Side-chain replacements in a minibinder for an archaeal Sjogren's syndrome scleroderma autoantigen 1

The starting design is a 77-residue minibinder that lays its first helix across its target, Sjogren's syndrome scleroderma autoantigen 1 from a Thermoproteota archaeon. Every structure and outcome here is computed, and none is measured.

Target, possibly one domain of the protein: MDEKSREAVTKRMAELLKAGNTMLAESCPDCKVPLFKMKDGKIICPSCNRIAIYVKHGEEESVSRFQTIDRLLSVVVNKLNELEPAIINEYDEIKLKSKIDLMISLIEAYERLIKLKSSSG

Starting binder: NLNFDPANPTPEDRIQQFIAFAAFVFRRLRAAGTGMSDDEIRQKVRRLLARLLRDVFPDADPAMVERQARRFDAAID

This is the structural model for those sequences.
């Protein structure tokens, strides 16, 4: 994480505190910054903006599930971004079809991950 | 963990949150290897804490701000 990103996260944390939200002792496993409990009960990471619901004694378990799904969503988006120039520069009809099939599979994976995230929270 | 949602945070509860936040920022900057000395980082974070206190508590005077800055110093010691 570069200096500009660190400063942006610090500013966002300060704004969350000014708004009366609660900084938790628990941290986001990926970003290593404290999680915030919003007034409506949602738990968010101020760096990656992931949303979690604390509903059990295993609050780390619940947050971990959301972050795992969010990481997989990010992977799928990154693969789609990589695939775009590969499709643009592909002139072989058979190889192009294969890349388009992969793109469709990635879009389906994205949709299923979104459904999992919604049903968890 | 059962007190994640305090119904009525007191001004002192909020100040404790601000000090914990300042301590987090200090440790994060020190770990980042920015080239600043610990004292330079401490002063930068003290200014952040002072701004936060004045933004939230309009009646904060310099003595109140300095008291919280000293609590911050103790928290990172």
């Amino acid at each position: 994480m570069d200096e500009k990103s660190r400063e942006a996260v610090t500013k966002r944390m300060a704004e969350l505190l000014k708004a009366g939200n609660t900084m938790l002792a628990e941290s986001c496993p990926d970003c290593k910054v404290p999680l915030f409990k919003m007034k409506d009960g949602k738990i968010i990471c101020p760096s990656c903006n992931r949303i979690a619901i604390y509903v059990k004694h295993g609050e780390e378990e619940s947050v971990s599930r959301f972050q795992t799904i969010d990481r997989l969503l990010s992977v799928v988006v990154n693969k789609l971004n990589e695939l775009e120039p590969a499709i643009i520069n592909e002139y072989d009809e058979i190889k192009l079809k294969s890349k388009i099939d992969l793109m469709i599979s990635l879009i389906e994976a994205y949709e299923r991950l979104i459904k999992l995230k919604s049903s968890s929270g | 963990n059962l007190n994640f949602d305090p119904a009525n945070p007191t001004p002192e509860d909020r100040i404790q949150q601000f000090i914990a936040f300042a301590a987090f920022v200090f440790r994060r900057l020190r770990a980042a290897g920015t080239g600043m000395s610990d004292d330079e980082i401490r002063q930068k974070v003290r200014r952040l804490l002072a701004r936060l206190l004045r933004d939230v508590f309009p009646d904060a005077d310099p003595a109140m701000v300095e008291r919280q800055a000293r609590r911050f110093d103790a928290a990172i010691d």

On the binder's first helix, Arg14 hydrogen-bonds to the backbone of target Leu17 and Lys18, and Gln17 to that of target Met23. Binder Phe18, Phe21, Phe24 and Val25 cover a largely nonpolar patch around target Met13 and Leu17, while binder Arg28 and Ala32 meet target Arg6. On the second helix, Leu52, Asp55 and Val56 surround target Lys18, with Asp55 forming a salt bridge. Each candidate is made from, and compared with, the best design so far.

The first candidate, F18R+F24L, ranks far lower. Binder Phe18 originally rests on target Leu17, and Phe24 on target Met13, Val33 and Pro34. The candidate cannot be placed reliably, but a charge beside leucine and a smaller side chain in place of a ring could each spoil the nonpolar fit.

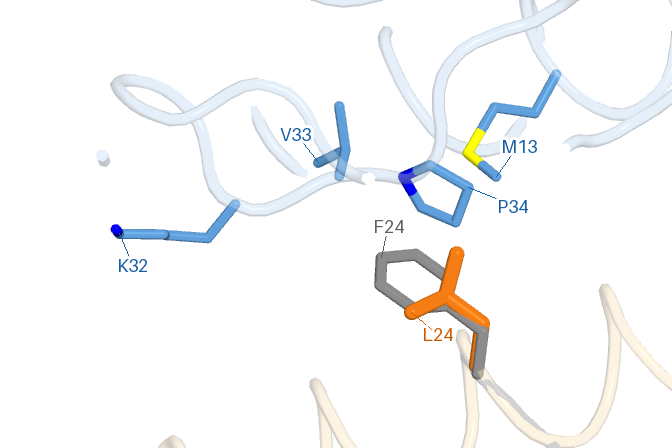
F24L overlaid on the earlier pose near target Met13, Val33 and Pro34, with the old side chain gray, the new one orange and target residues blue. In every panel, a dashed line is a polar contact in that particular model; a bond that most other predictions lack is treated as absent in the text.

R14W+A20K is predicted to be very harmful, and its position on the target is uncertain. Tryptophan lacks the flexible, charged tip with which binder Arg14 reaches the target backbone. Binder Ala20 only grazes target Met23, and the lysine's share of the harm is unknown.

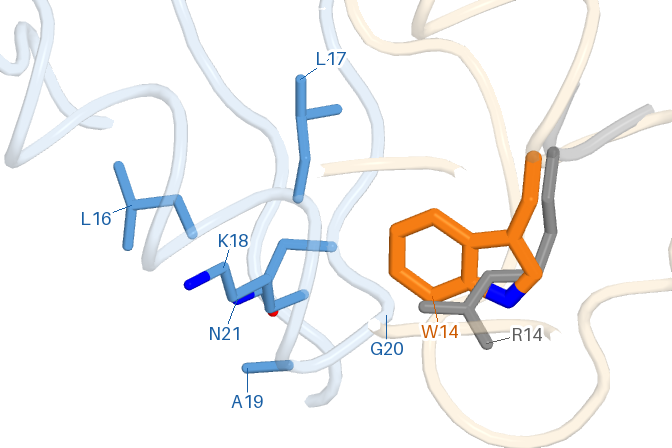
R14W overlaid on the earlier pose beside target Leu17, Lys18 and Gly20.

For Q17A+A20K, the predicted effect is strongly negative, again without a dependable binding mode. Alanine cannot make the side-chain hydrogen bond from binder Gln17 to target Met23. Both this candidate and the previous one contain A20K, however, so the lysine could also be responsible.

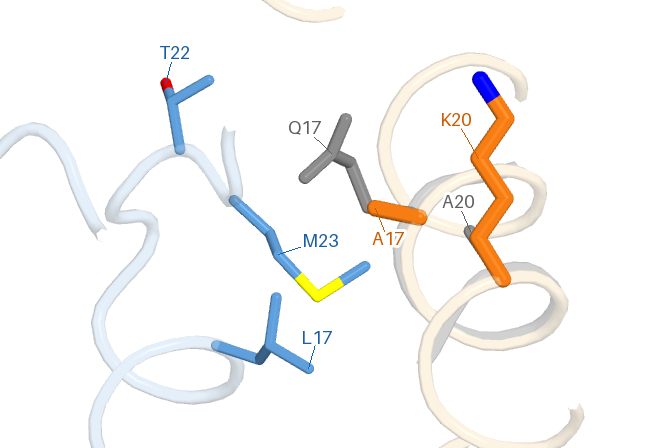
Q17A+A20K near target Leu17, Thr22 and Met23.

F18L+F21L is expected to reduce affinity greatly. Binder Phe21 normally nestles among target Thr10, Met13, Ala14, Leu17 and Met23, with Phe18 alongside. No trustworthy complex emerges, suggesting that at one or both positions leucine, though nonpolar, cannot substitute for a broad ring.

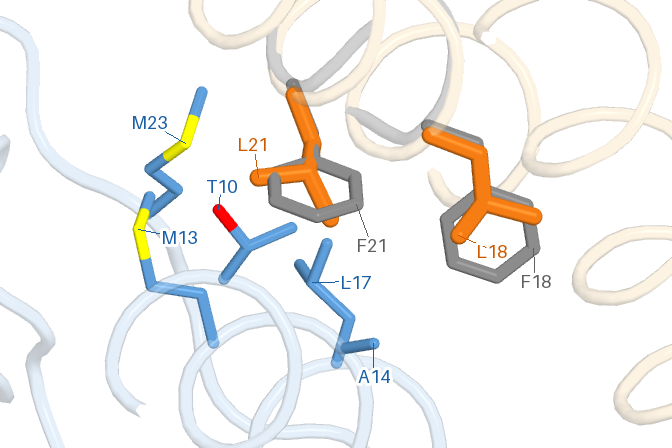
F18L+F21L overlaid on the earlier pose near target Met13, Leu17 and Met23.

V25S+A32W ranks much lower, with its placement unresolved. Serine offers less nonpolar surface than binder Val25 presents to target Thr10, and tryptophan may crowd target Arg6, against which binder Ala32 lies. The two effects cannot be separated.

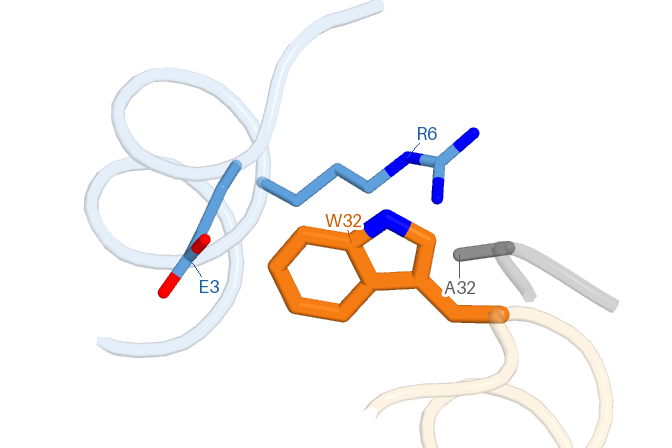
A32W beside target Glu3 and Arg6.

F4P+P9M is expected to enhance affinity and becomes the best design so far. Previously, in the binder's N-terminal loop, Phe4 only brushes target Lys37 and Pro9 makes no lasting contact. Now Pro4 and Met9 both lie against target Thr22, and the Pro4 backbone hydrogen-bonds to it. Binder Asn3 also gains contact with target Leu24, and binder Pro6 with target Thr22 and Lys37. Relocating a proline, which restricts backbone shape, may help the loop settle, though neither replacement can be credited alone.

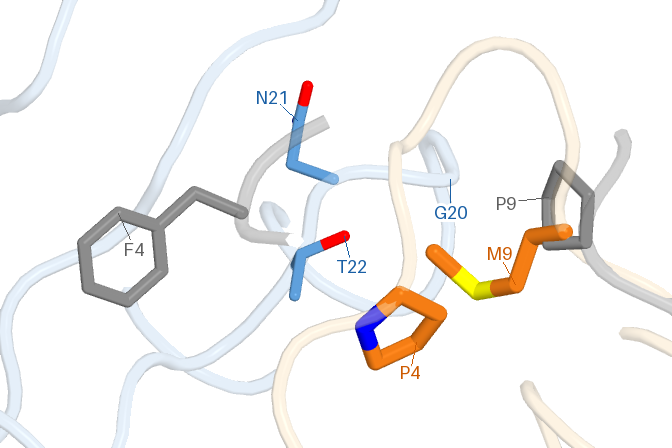
F4P+P9M near target Gly20, Asn21 and Thr22, with the old binder overlaid on the new pose.

N3S+L48F is predicted to be harmful. The shorter Ser3 gives up the contact with target Leu24, while Phe48, on the binder's second helix, merely trades a glancing touch on target Thr10 for one on target Ala14. Binder Met9 and Val25 also lose contacts, so the cost may be spread across the interface.

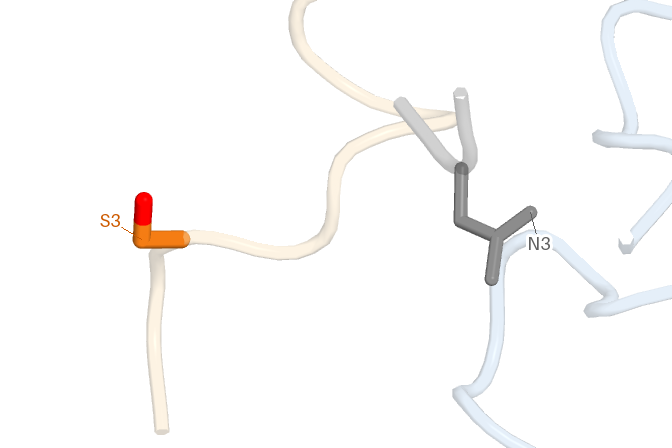
N3S, with the old binder overlaid on the new pose and no target residue near enough to draw.

F21Q ranks far lower, leaving no reliable model of the complex. This single replacement isolates the importance of binder Phe21. A polar amide is presumably a poor substitute for a ring among the target's methionine, alanine and leucine side chains.

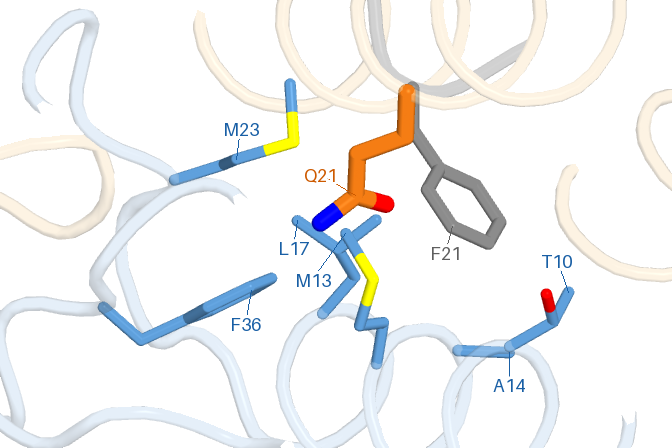
F21Q overlaid on the earlier pose among target Thr10, Met13, Ala14, Leu17 and Met23.

The predicted effect of D5Y+R14F is large and negative. Binder Tyr5 loses the faint contact of Asp5 with target Thr22. Binder Phe14 leans on target Gly20, but its ring cannot donate the arginine's hydrogen bonds. The binder shifts, and its Asn3 and Pro4 lose their hold on target Leu24 and Thr22.

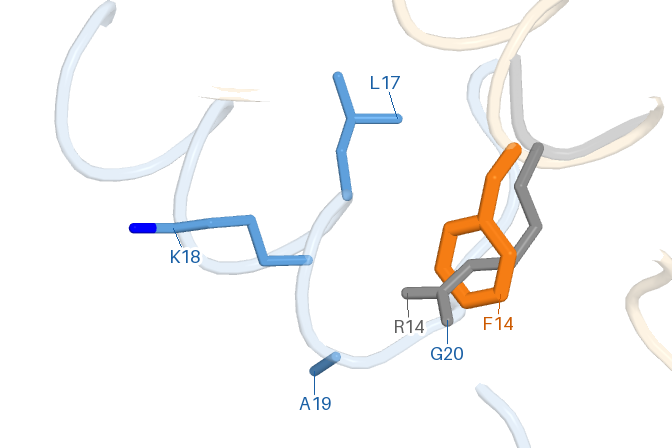
R14F beside target Leu17, Lys18 and Gly20.

P4K+F21A is expected to reduce affinity sharply. Binder Lys4 keeps the backbone hydrogen bond to target Thr22 but not the proline's close fit. Binder Ala21 scarcely reaches target Met13, Leu17 and Met23. Given the result with F21Q, the missing ring is probably the larger problem.

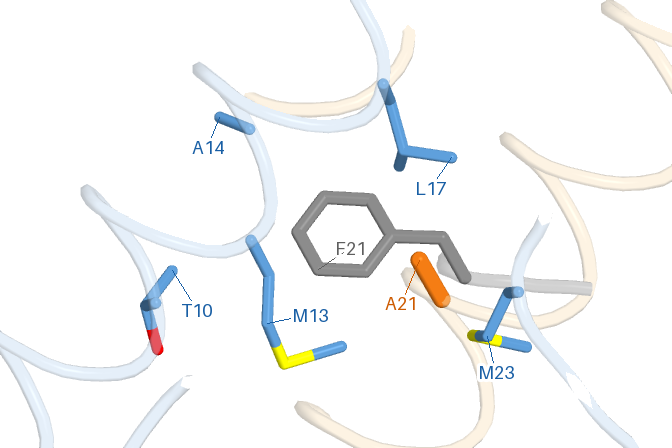
F21A facing target Met13, Leu17 and Met23.

N3H is predicted to be harmless, but brings no gain and is not kept. Binder His3 retains the contact with target Leu24 and extends to target Ala25. Elsewhere, binder Arg28 loses its hydrogen bond to the backbone of target Arg6, with no evident net cost.

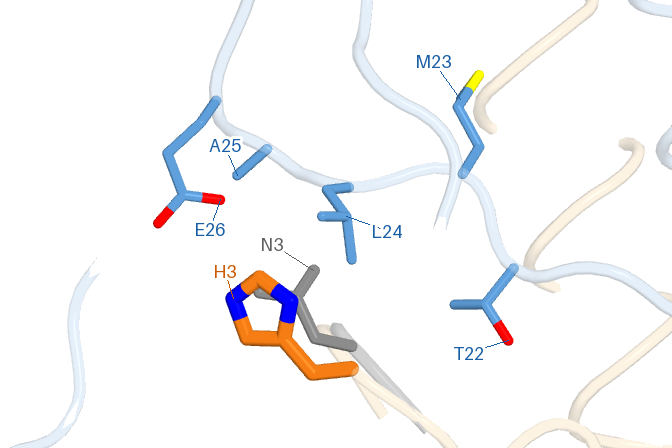
N3H beside target Leu24 and Ala25.

R14Y+F24W ranks lower. Binder Tyr14 rests on target Gly20 instead of bonding to the neighboring backbone, whereas Trp24 keeps the same partners as Phe24. Binder Pro4 loses its hydrogen bond, and the like charges of binder Arg28 and target Arg6 come close. The change at position 14 is a likely contributor, though the tryptophan is not cleared.

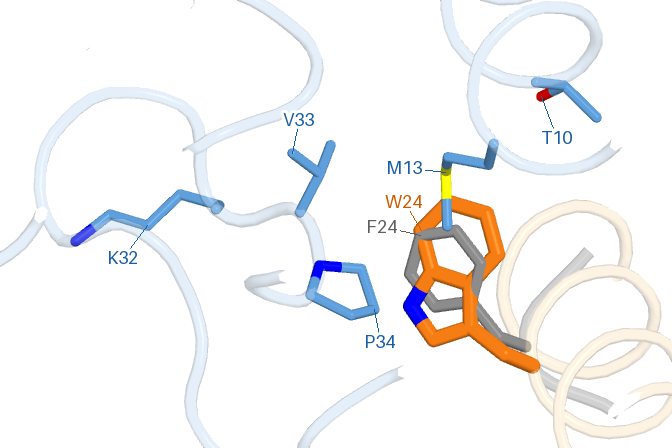
F24W against target Met13, Val33 and Pro34.

R14H alone is expected to reduce affinity. Binder His14 only skims target Leu17 and Gly20, and the backbone hydrogen bonds disappear. Arginine's length and multiple donor groups seem well suited to the carbonyl oxygens exposed where this target helix ends.

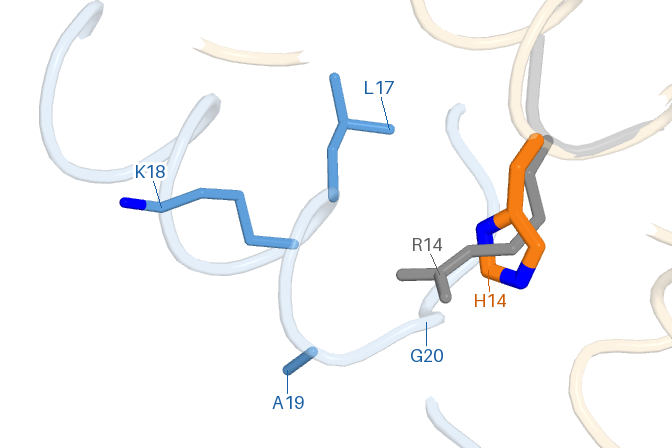
R14H near target Leu17, Lys18 and Gly20.

A32Q ranks about level with the best design so far and is not adopted. Binder Gln32 keeps the alanine's contact with target Arg6 and adds a hydrogen bond. Binder Asn3 and Val25 lose contacts and Arg28 loses its hydrogen bond, which may offset the gain.

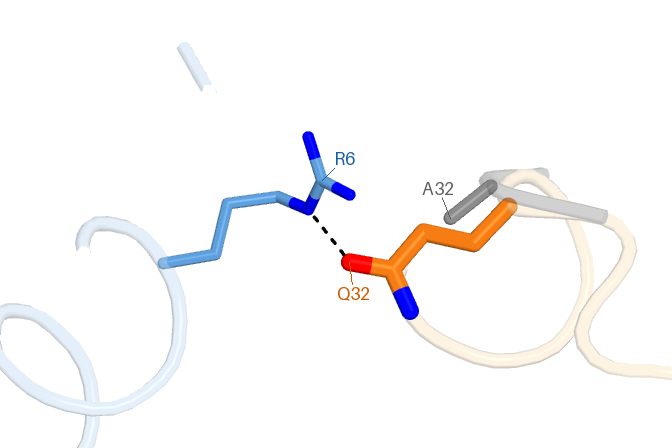
A32Q beside target Arg6.

With R14H+A20M, the predicted effect is negative. Here binder His14 does hydrogen-bond to the backbone of target Leu17, but not to that of target Lys18, so it appears at best a partial substitute for arginine. Binder Met20, despite its length, touches target Met23 as lightly as alanine does.

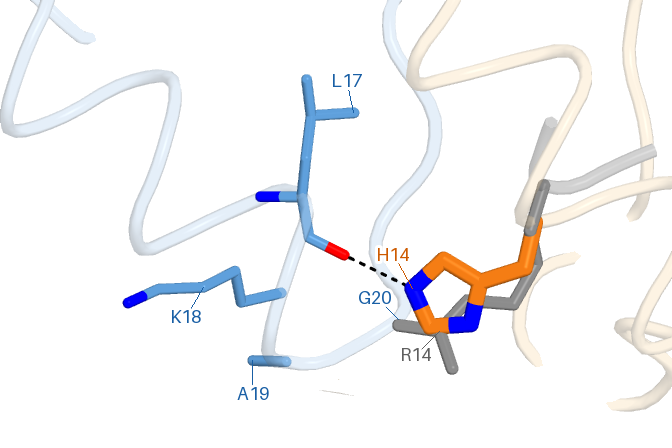
R14H alongside target Leu17, Lys18 and Gly20.

R28W is predicted to be helpful and is carried forward. Binder Arg28 lies against target Arg6 and hydrogen-bonds to its backbone. Trp28 gives up that bond but keeps the contact and spreads onto target Met1, Val9 and Val33. The broad ring probably benefits both from covering nonpolar surface and from removing a positive charge beside another. Binder Met9 meanwhile moves from target Thr22 to Gly20.

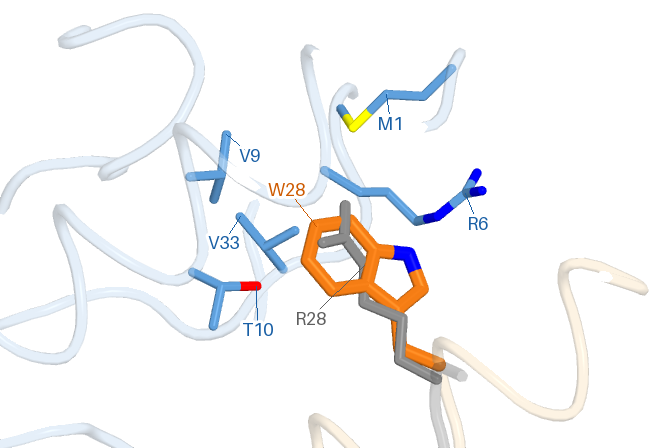
R28W among target Met1, Arg6, Val9 and Val33.

N3Y leaves the expected affinity essentially unchanged, so asparagine stays. In the best design so far, binder Asn3 touches target Leu24 and hydrogen-bonds to the backbone of target Ala25. Tyr3 lies against both without that bond, apparently an even exchange.

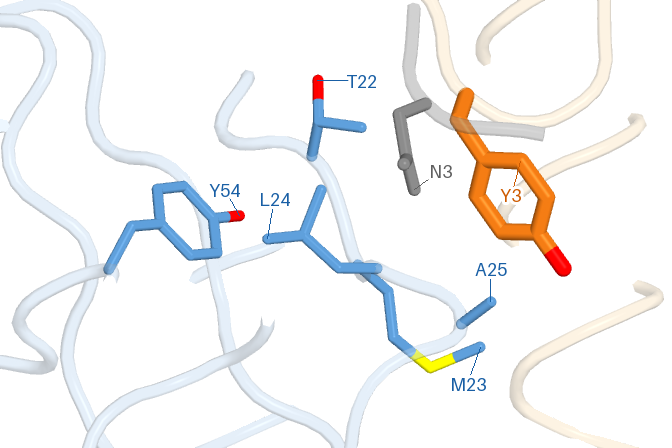
N3Y beside target Leu24 and Ala25.

The best design overall carries F4P+P9M+R28W. It ranks far higher than the starting design, and its interface is predicted with confidence.

Final binder: NLNPDPANMTPEDRIQQFIAFAAFVFRWLRAAGTGMSDDEIRQKVRRLLARLLRDVFPDADPAMVERQARRFDAAID

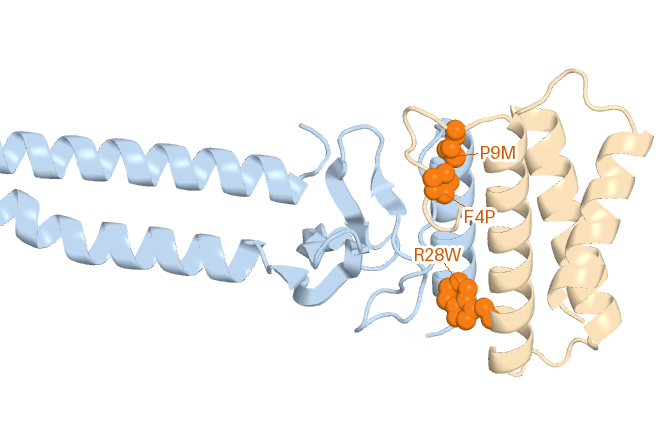
The final complex, with the target pale blue, the binder pale orange and side chains that differ from the start as orange spheres.

For this target, the predictions favor a helix with aromatic side chains at the center of the interface and hydrogen-bond donors along the edge. Binder position 21 calls for phenylalanine against target Met13, Leu17 and Met23, and position 14 for arginine reaching the backbone of target Leu17 and Lys18. At position 28, tryptophan is preferred to a positive charge beside target Arg6. Pro4 and Met9 together help bring the binder's loop against the target around Thr22.

Binder Gln17, Phe18, Phe24 and Val25 seem worth retaining, although they are changed only in pairs, and the Asp55 salt bridge to target Lys18 persists untested. Binder position 3 tolerates histidine or tyrosine, and position 32 glutamine. The predictions argue against small or polar side chains at position 21, rings at position 14 and, less certainly, lysine at position 20.